Interviewer: How does a nanobody grip a surface where flexible, positively charged side chains lie beside greasy ones? That is the problem at this site on YoeB, an endoribonuclease from Lactobacillaceae.

The target sequence: MSYKIILIKQAKKDLKKYRGTPYVNTINEILKTIHNNPYEPTNSFEKLMPPGDGYYSRRINIQDRIVYKINSEEKLVTIFSVKGHYK

The starting nanobody: QVQLQESGGGLVQAGGSLRLSCAASGSSISGFDFDWDRQAPGKQRELVATITSDGSTEYADSVKGRFTISRDNAKNTVYLQMNSLKPEDTAVYYCNAWLFLDVVWILDYWGQGTQVTVSS

Co-folded model of the target and the binder:
């Protein structure tokens, strides 16, 4: 039922940028959701293009989304990065 | 759960040195990354220095060569040695502890801050 989460080095760096913000709580909610069901249709869940590559995202805020890949056979999610608008 | 207390701030003349300490209680600091951030009045908080759990360090360009972050896991304490201080270094300095706990939780702890004032 539950999925193991792995964060690659880039994803860890991206998420640390939220230190000291309320978005840490939102990120923890997203991680809990991914752990329980990475397909849950909440947090603006989105399958990314091209759809055959198996990448998904969830919204942290209006600008930024967590990007991850699901391996359903291994019950494994790999979090790759946070994507947002260039500033 | 984890409490962080900064100390060692104060008033110092330009060119002087200070050593900040961040004492942790409630848990071992093993496994945590630590950062020193600073915030001057009217400015955004900025990252000054990072030390990872394995001891790797990184610094903001504005402090490279002048500041050194270190950790002593046995004393449960992180330090920031600040040399060649400039008036531009005047700020409240904050200690942060950050941990990706297993698969589902980020732990993000902050101290209350210590004032550093550098007079010209």
């Amino acid at each position: 039922m539950s999925y193991k989460i792995i964060l690659i080095k880039q994803a860890k760096k991206d998420l640390k940028k939220y230190r000291g913000t309320p978005y840490v709580n939102t990120i923890n909610e997203i991680l809990k959701t991914i752990h329980n069901n990475p397909y849950e249709p909440t947090n603006s869940f989105e399958k990314l293009m091209p759809p055959g590559d198996g990448y998904y995202s969830r919204r942290i805020n209006i600008q930024d989304r967590i990007v991850y890949k699901i391996n359903s056979e291994e019950k494994l999610v790999t979090i790759f990065s946070v994507k947002g608008h260039y500033k | 759960q984890v409490q962080l207390q900064e100390s060692g701030g104060g008033l110092v003349q330009a060119g002087g040195s200070l050593r900040l300490s961040c004492a942790a209680s409630g848990s071992s600091i093993s496994g945590f990354d630590f950062d020193w951030d600073r915030q001057a009045p009217g400015k955004q908080r900025e990252l000054v220095a990072t030390i990872t759990s394995d001891g790797s360090t990184e610094y903001a360009d504005s402090v490279k060569g002048r500041f050194t972050i270190s950790r002593d896991n046995a004393k449960n304490t992180v330090y920031l040695q600040m040399n060649s201080l400039k008036p531009e270094d005047t700020a409240v300095y904050y200690c942060n502890a950050w941990l990706f706990l297993d698969v589902v939780w980020i732990l993000d702890y902050w101290g209350q801050g210590t004032q550093v004032t550098v007079s010209s």

Designer: It has to accommodate both chemistries. The target presents Lys12, Lys16 and Arg19 next to a hydrophobic patch that includes Ile5, Leu7, Leu15, Val24 and Leu31. The nanobody meets the charges with Asp33 and Asp35 in CDR1 and Asp37 in the framework, and lays CDR3 across the patch. Residues are numbered sequentially along each chain, not by an antibody scheme. All structures and binding effects here are computed, and none is measured.

Interviewer: The first round edits the binder's CDR3: valine 103 to asparagine and isoleucine 106 to serine. What happens?

Designer: The variant is predicted to bind far worse than the start, which remains the running best. Val103 originally rests against the target's Ile5 and His35, while Ile106 covers its Val24, Ile27 and Leu31 and makes a backbone hydrogen bond to its Asn28. With both made polar, no reliable binding arrangement emerges. Lost hydrophobic contact is a likely cause.

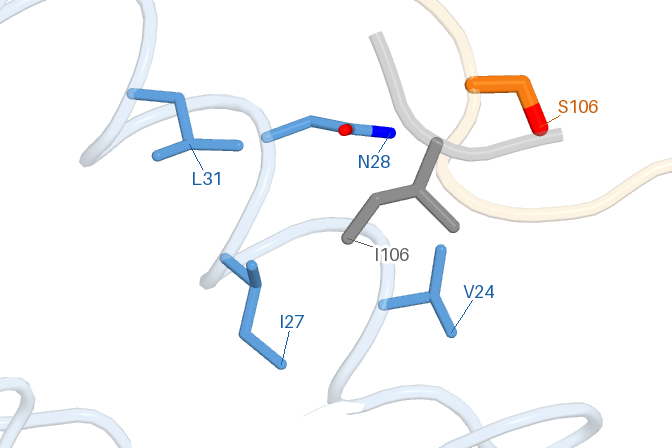
Isoleucine 106 to serine near the target's Val24, Ile27, Asn28 and Leu31, with the old side chain gray, the new one orange and target residues blue. These views use one predicted model apiece and draw its polar contacts as dashes; only those that persist from model to model count as bonds in the text.

Interviewer: What about valine 104 to serine, isoleucine 106 to leucine and aspartate 108 to asparagine, all in CDR3?

Designer: That is a large predicted loss, again without a trustworthy model of the complex. In the start, Val104 touches the target's His35, and Asp108 lies against its Arg19 and Val24 and hydrogen bonds to its Gly20 backbone. Leucine keeps position 106 greasy, but branches differently. Shape, polarity and charge change together, so the blame cannot be assigned.

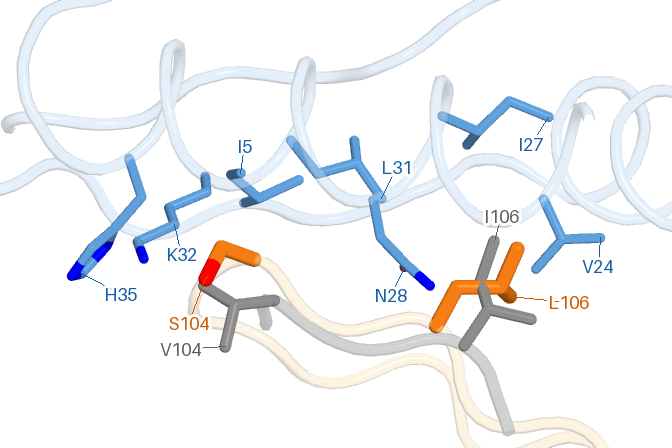
Isoleucine 106 to leucine and valine 104 to serine, with the target's Val24, Asn28, Leu31 and His35.

Interviewer: And tryptophan 98 to glutamine, alone in CDR3?

Designer: It gives a poorer predicted binder. The tryptophan spans the target's Leu15, Lys16, Arg19 and Val24. Glutamine hydrogen bonds to Lys16 and still touches Arg19, but leaves both hydrophobic residues. The binder's Phe100 also loses Leu15, and its Asp33 switches from Lys16 to Lys12. A hydrogen bond apparently cannot replace the broad ring.

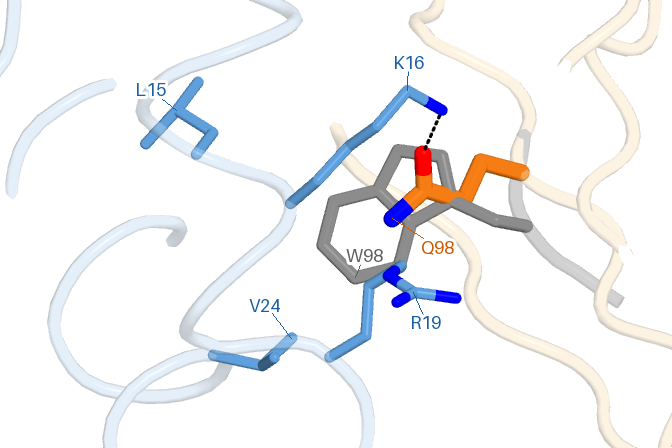
Tryptophan 98 to glutamine beside the target's Leu15, Lys16, Arg19 and Val24.

Interviewer: Suppose we take tryptophan 98 to tyrosine, tryptophan 105 to threonine and isoleucine 106 to threonine.

Designer: The combination is predicted to be severely damaging, and we stay with the start. Tyrosine offers a smaller ring, Trp105 no longer supplies a ring against the target's Asn28, and position 106 gains a hydroxyl facing hydrophobic residues. The model cannot place this variant with confidence, so its new contacts are unknown.

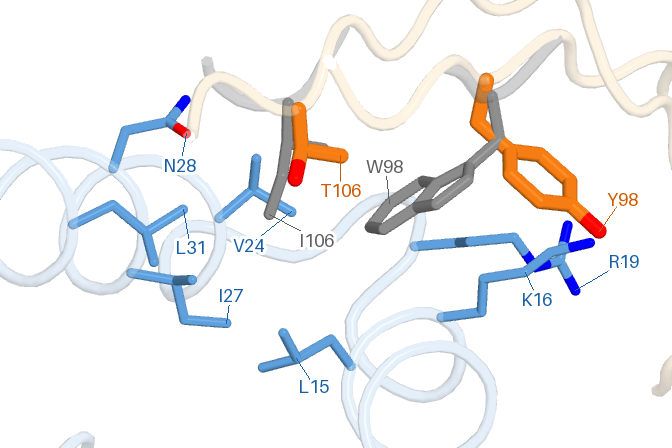
Tryptophan 98 to tyrosine and isoleucine 106 to threonine, laid onto the earlier design's pose near the target's Leu15, Arg19, Val24 and Leu31.

Interviewer: How about phenylalanine 34 to methionine in CDR1, with tryptophan 105 to glutamine?

Designer: This is a far better predicted binder, and both edits enter the running best. Position 34 has no consistent target contact either way. Gln105 only grazes the target's Asn28 and Leu31, whereas tryptophan leans on Asn28. The contacts don't explain the gain. Removing a bulky ring might let CDR3 settle, or methionine might suit the nanobody's interior.

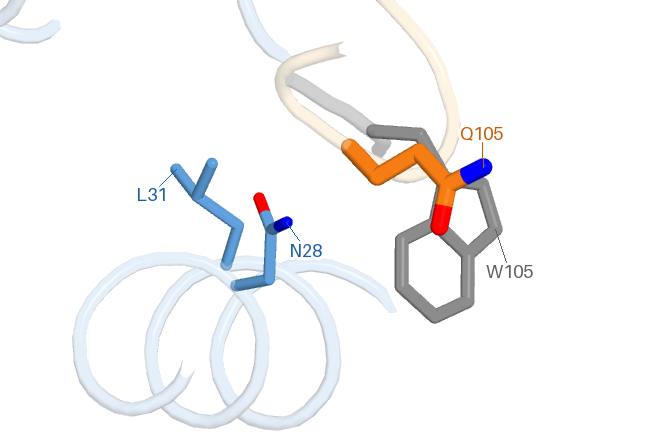
Tryptophan 105 to glutamine near the target's Asn28 and Leu31.

Interviewer: Next comes leucine 101 to glycine, in CDR3.

Designer: The edit is predicted to be advantageous and is carried forward. Neither residue holds a steady contact, but the binder's Val104 now reaches the target's Ile5. Glycine permits backbone angles that leucine disfavors, which may help the loop lie against the patch.

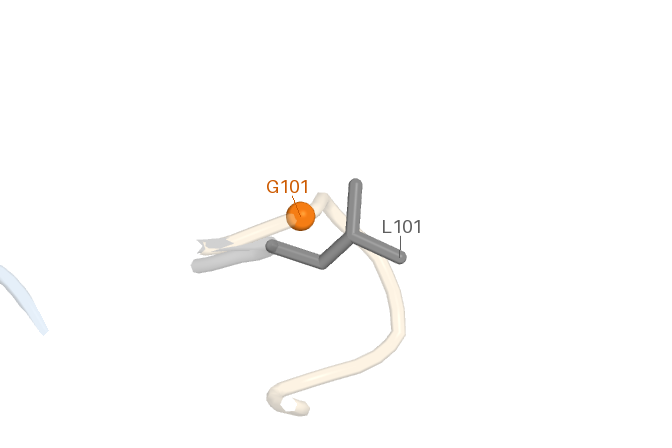
Leucine 101 to glycine, with no target residue close enough to be drawn.

Interviewer: What follows from phenylalanine 32 to tyrosine in CDR1 and valine 104 to proline?

Designer: They are predicted to be tolerated, with about no change, and are not kept. The binder's position 32 stays out of steady contact. Val104 by now touches the target's Ile5, Leu31 and His35, and proline keeps all but Leu31. The binder's Ile106 meanwhile trades Leu31 for the target's Ile27. This looks like an even exchange of hydrophobic contacts.

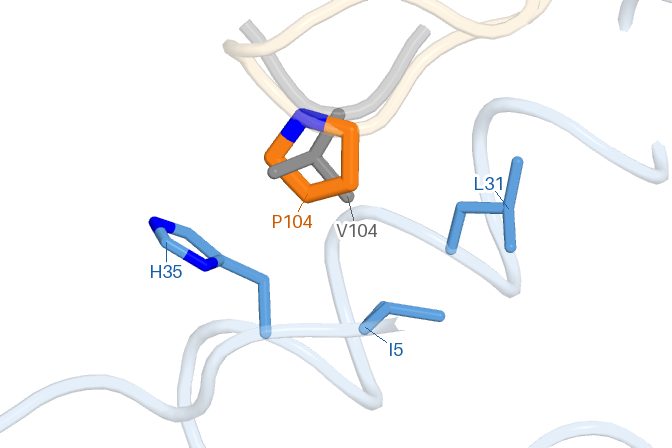
Valine 104 to proline with the target's Ile5, Leu31 and His35.

Interviewer: And leucine 99 to tyrosine, valine 103 to serine and valine 104 to proline, together in CDR3?

Designer: Those bring a predicted gain, and all three join the running best. Pro104 sits against the target's Leu31, Lys32 and His35, giving up valine's contact with Ile5, and the binder's Gln105 settles onto the target's Asn28. Positions 99 and 103 have no lasting contact just before or after the edits. Proline may stiffen the loop usefully, but the previous round shows no gain with it, so its companions may matter.

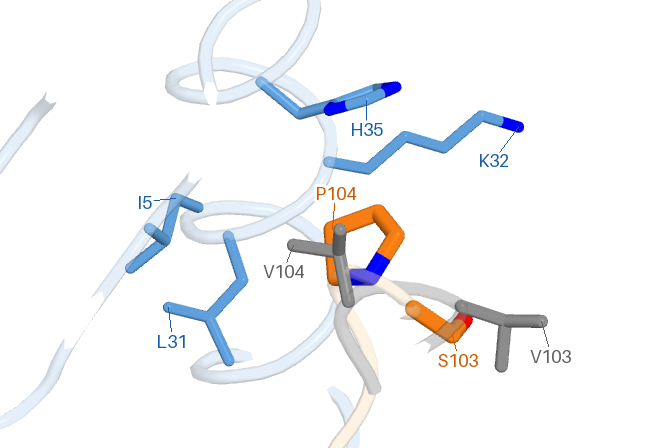
Valine 104 to proline and valine 103 to serine near the target's Ile5, Leu31, Lys32 and His35.

Interviewer: What of threonine 52 to leucine in CDR2, with aspartate 108 to valine?

Designer: The pair is predicted to bind worse than the running best. Leu52 merely brushes the target's Lys16. Val108 keeps the target's Val24 but loses Arg19 and the Gly20 hydrogen bond. In the binder's framework, Arg45 loses its hydrogen bond to the Arg19 backbone, and Trp110 leaves Gly20. Aspartate may help seat this whole target loop.

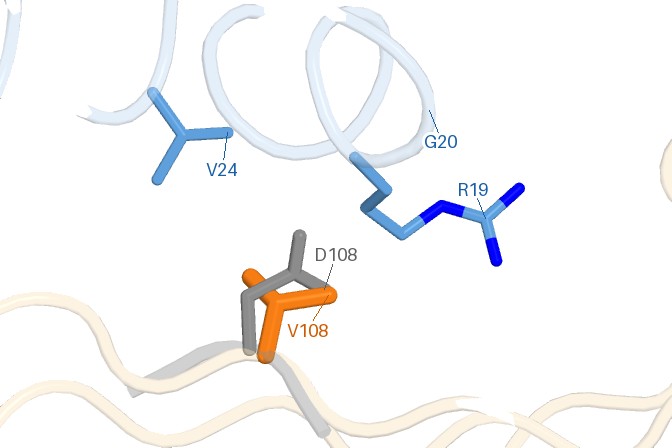
Aspartate 108 to valine beside the target's Arg19, Gly20 and Val24.

Interviewer: Take asparagine 96 to lysine, at the base of CDR3.

Designer: The predicted loss is large. Asn96 touches and hydrogen bonds to the target's Arg19, while the lysine variant has no dependable docked structure. A longer, positive side chain probably crowds and repels that arginine, and may compete for the binder's Asp35 and Asp37, which form salt bridges with it.

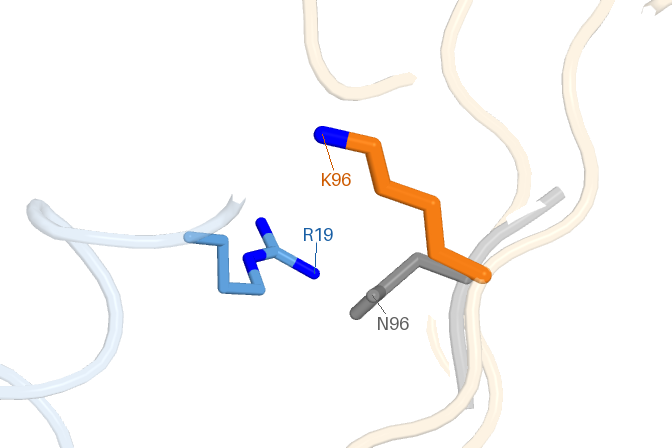
Asparagine 96 to lysine next to the target's Arg19.

Interviewer: How do phenylalanine 100 to tryptophan, glycine 101 to alanine and aspartate 108 to tyrosine fare?

Designer: They make a much poorer predicted binder. In the running best, Phe100 nestles among the target's Ile5, Leu7 and Leu31. Tryptophan lies instead against its Lys12, Leu15 and Lys16. Ala101 lacks glycine's faint contact with Ile5, and Tyr108 retains only the target's Arg19, which loses hydrogen bonds to the binder's Arg45 and Asn96. Extra bulk may dislodge the loop.

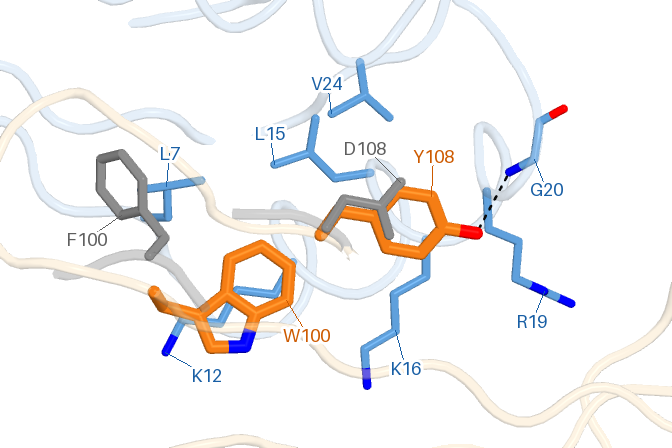
Phenylalanine 100 to tryptophan and aspartate 108 to tyrosine, with the target's Leu7, Lys12, Leu15, Lys16 and Arg19.

Interviewer: What about aspartate 33 to serine, phenylalanine 100 to asparagine and isoleucine 106 to valine?

Designer: Predicted binding is far worse. Ser33 forfeits salt bridges to the target's Lys12 and Lys16, and Asn100 leaves the hydrophobic patch. Ile106 currently touches the target's Leu15 and Leu31; valine swaps Leu31 for Val24 and keeps the backbone bond to Asn28. The binder's Asp37 also loses its bridge to the target's Arg19. New contacts, including one from the binder's Glu58 to Lys12, apparently cannot compensate.

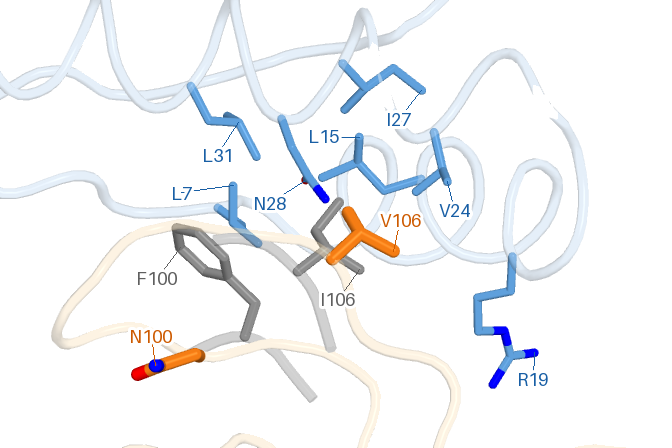
Isoleucine 106 to valine and phenylalanine 100 to asparagine near the target's Leu7, Leu15, Val24, Asn28 and Leu31.

Interviewer: And glutamine 105 to serine with aspartate 108 to glutamine?

Designer: These are predicted to be heavily damaging. Ser105 scarcely reaches the target's Asn28, and Gln108 only skims its Arg19, Gly20 and Val24. The binder's Arg45 loses its bond to the Arg19 backbone, and its Asp33 loses the target's Lys12. Polarity alone seems insufficient at 108, though the serine may contribute.

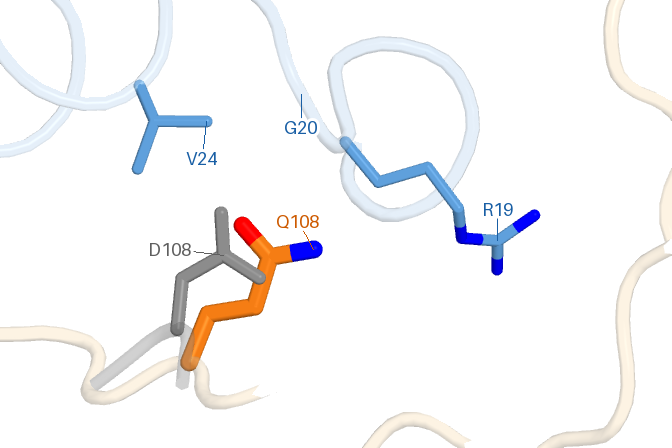
Aspartate 108 to glutamine with the target's Arg19, Gly20 and Val24.

Interviewer: Consider threonine 52 to arginine and phenylalanine 100 to isoleucine.

Designer: The result is a predicted loss. Position 52 makes no steady contact as either residue. Ile100 keeps the target's Leu7 and adds its Lys12, but gives up Ile5 and Leu31. The binder's Pro104 shifts toward Ile5 and Leu7, leaving the target's His35. Phenylalanine's flat ring may fit better, although added positive charge could also be unwelcome near this basic surface.

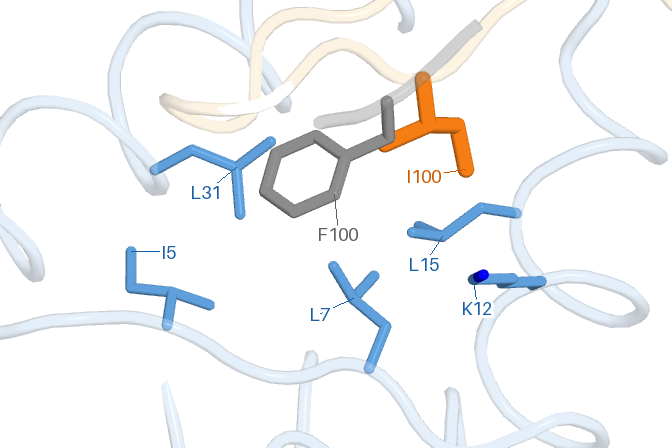
Phenylalanine 100 to isoleucine among the target's Ile5, Leu7, Lys12, Leu15 and Leu31.

Interviewer: What happens with aspartate 33 to glutamate, aspartate 35 to tyrosine and aspartate 108 to asparagine?

Designer: That variant is predicted to bind much worse. Glu33 bridges to the target's Lys16 but no longer its Lys12. Tyr35 still touches the target's Arg19, without aspartate's salt bridges to it and Lys16. Asn108 hydrogen bonds to the Arg19 backbone instead of Gly20, and the binder's Arg45 loses its own bond there. Removing two negative charges probably weakens the electrostatic match.

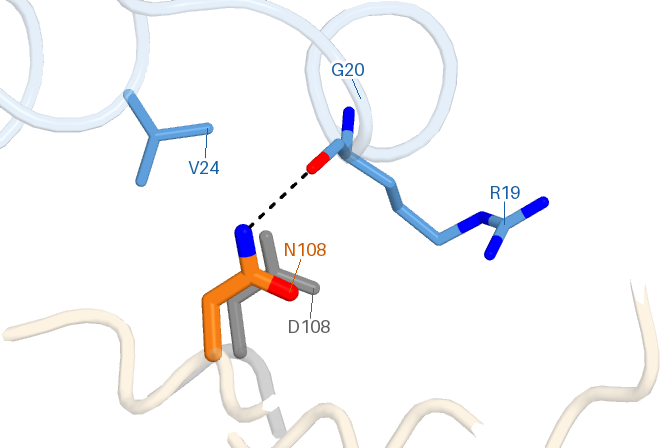
Aspartate 108 to asparagine near the target's Arg19, Gly20 and Val24.

Interviewer: And glycine 101 to isoleucine with isoleucine 106 to threonine?

Designer: A large predicted loss follows. Ile101 has no steady contact and may restrict the turn. Thr106 keeps the backbone bond to the target's Asn28 and adds another hydrogen bond to it, but loses Leu15 and Leu31. Polar bonding seems a poor trade for hydrophobic burial, though either edit could be responsible.

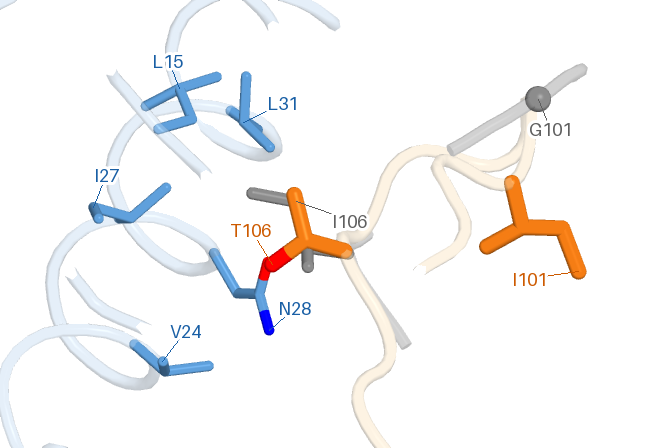
Isoleucine 106 to threonine and glycine 101 to isoleucine, with the target's Leu15, Val24, Asn28 and Leu31.

Interviewer: Which design is best overall?

Designer: The one from round eight, carrying Met34, Tyr99, Gly101, Ser103, Pro104 and Gln105. It is a far better predicted binder than the start, with a confidently modelled interface.

Its sequence: QVQLQESGGGLVQAGGSLRLSCAASGSSISGFDMDWDRQAPGKQRELVATITSDGSTEYADSVKGRFTISRDNAKNTVYLQMNSLKPEDTAVYYCNAWYFGDSPQILDYWGQGTQVTVSS

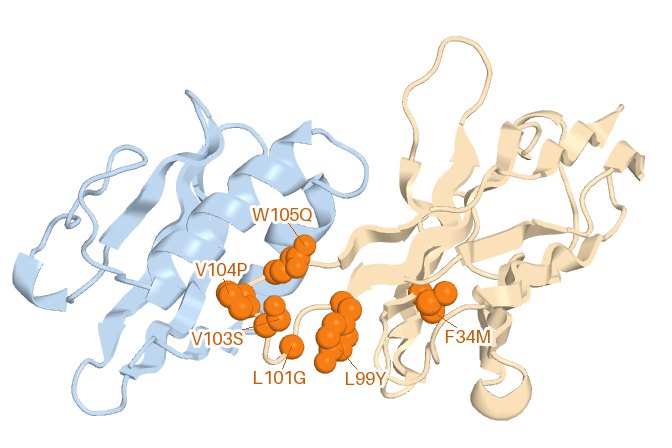
The whole final complex, with the target pale blue, the binder pale orange and side chains that differ from the start as orange spheres.

Interviewer: So what does this target want from a binder?

Designer: The predictions favor short acidic side chains at binder positions 33, 35 and 37, facing the target's Lys12, Lys16 and Arg19. Around Arg19 and Gly20, they favor keeping the binder's Arg45, neutral Asn96, Asp108 and Trp110. They also favor broad Trp98 along the target's basic side chains, with Phe100 and Ile106 on its hydrophobic patch. The gains come with edits around these anchors, including flexible Gly101, compact Pro104 and polar Gln105.

The predictions disfavor positive charge at 96, loss of the aspartates, and polar replacements at 98, 100 or 106. The evidence is most direct for positions 96, 98 and 101, each edited alone, while the other preferences rest on combined edits and modelled contacts.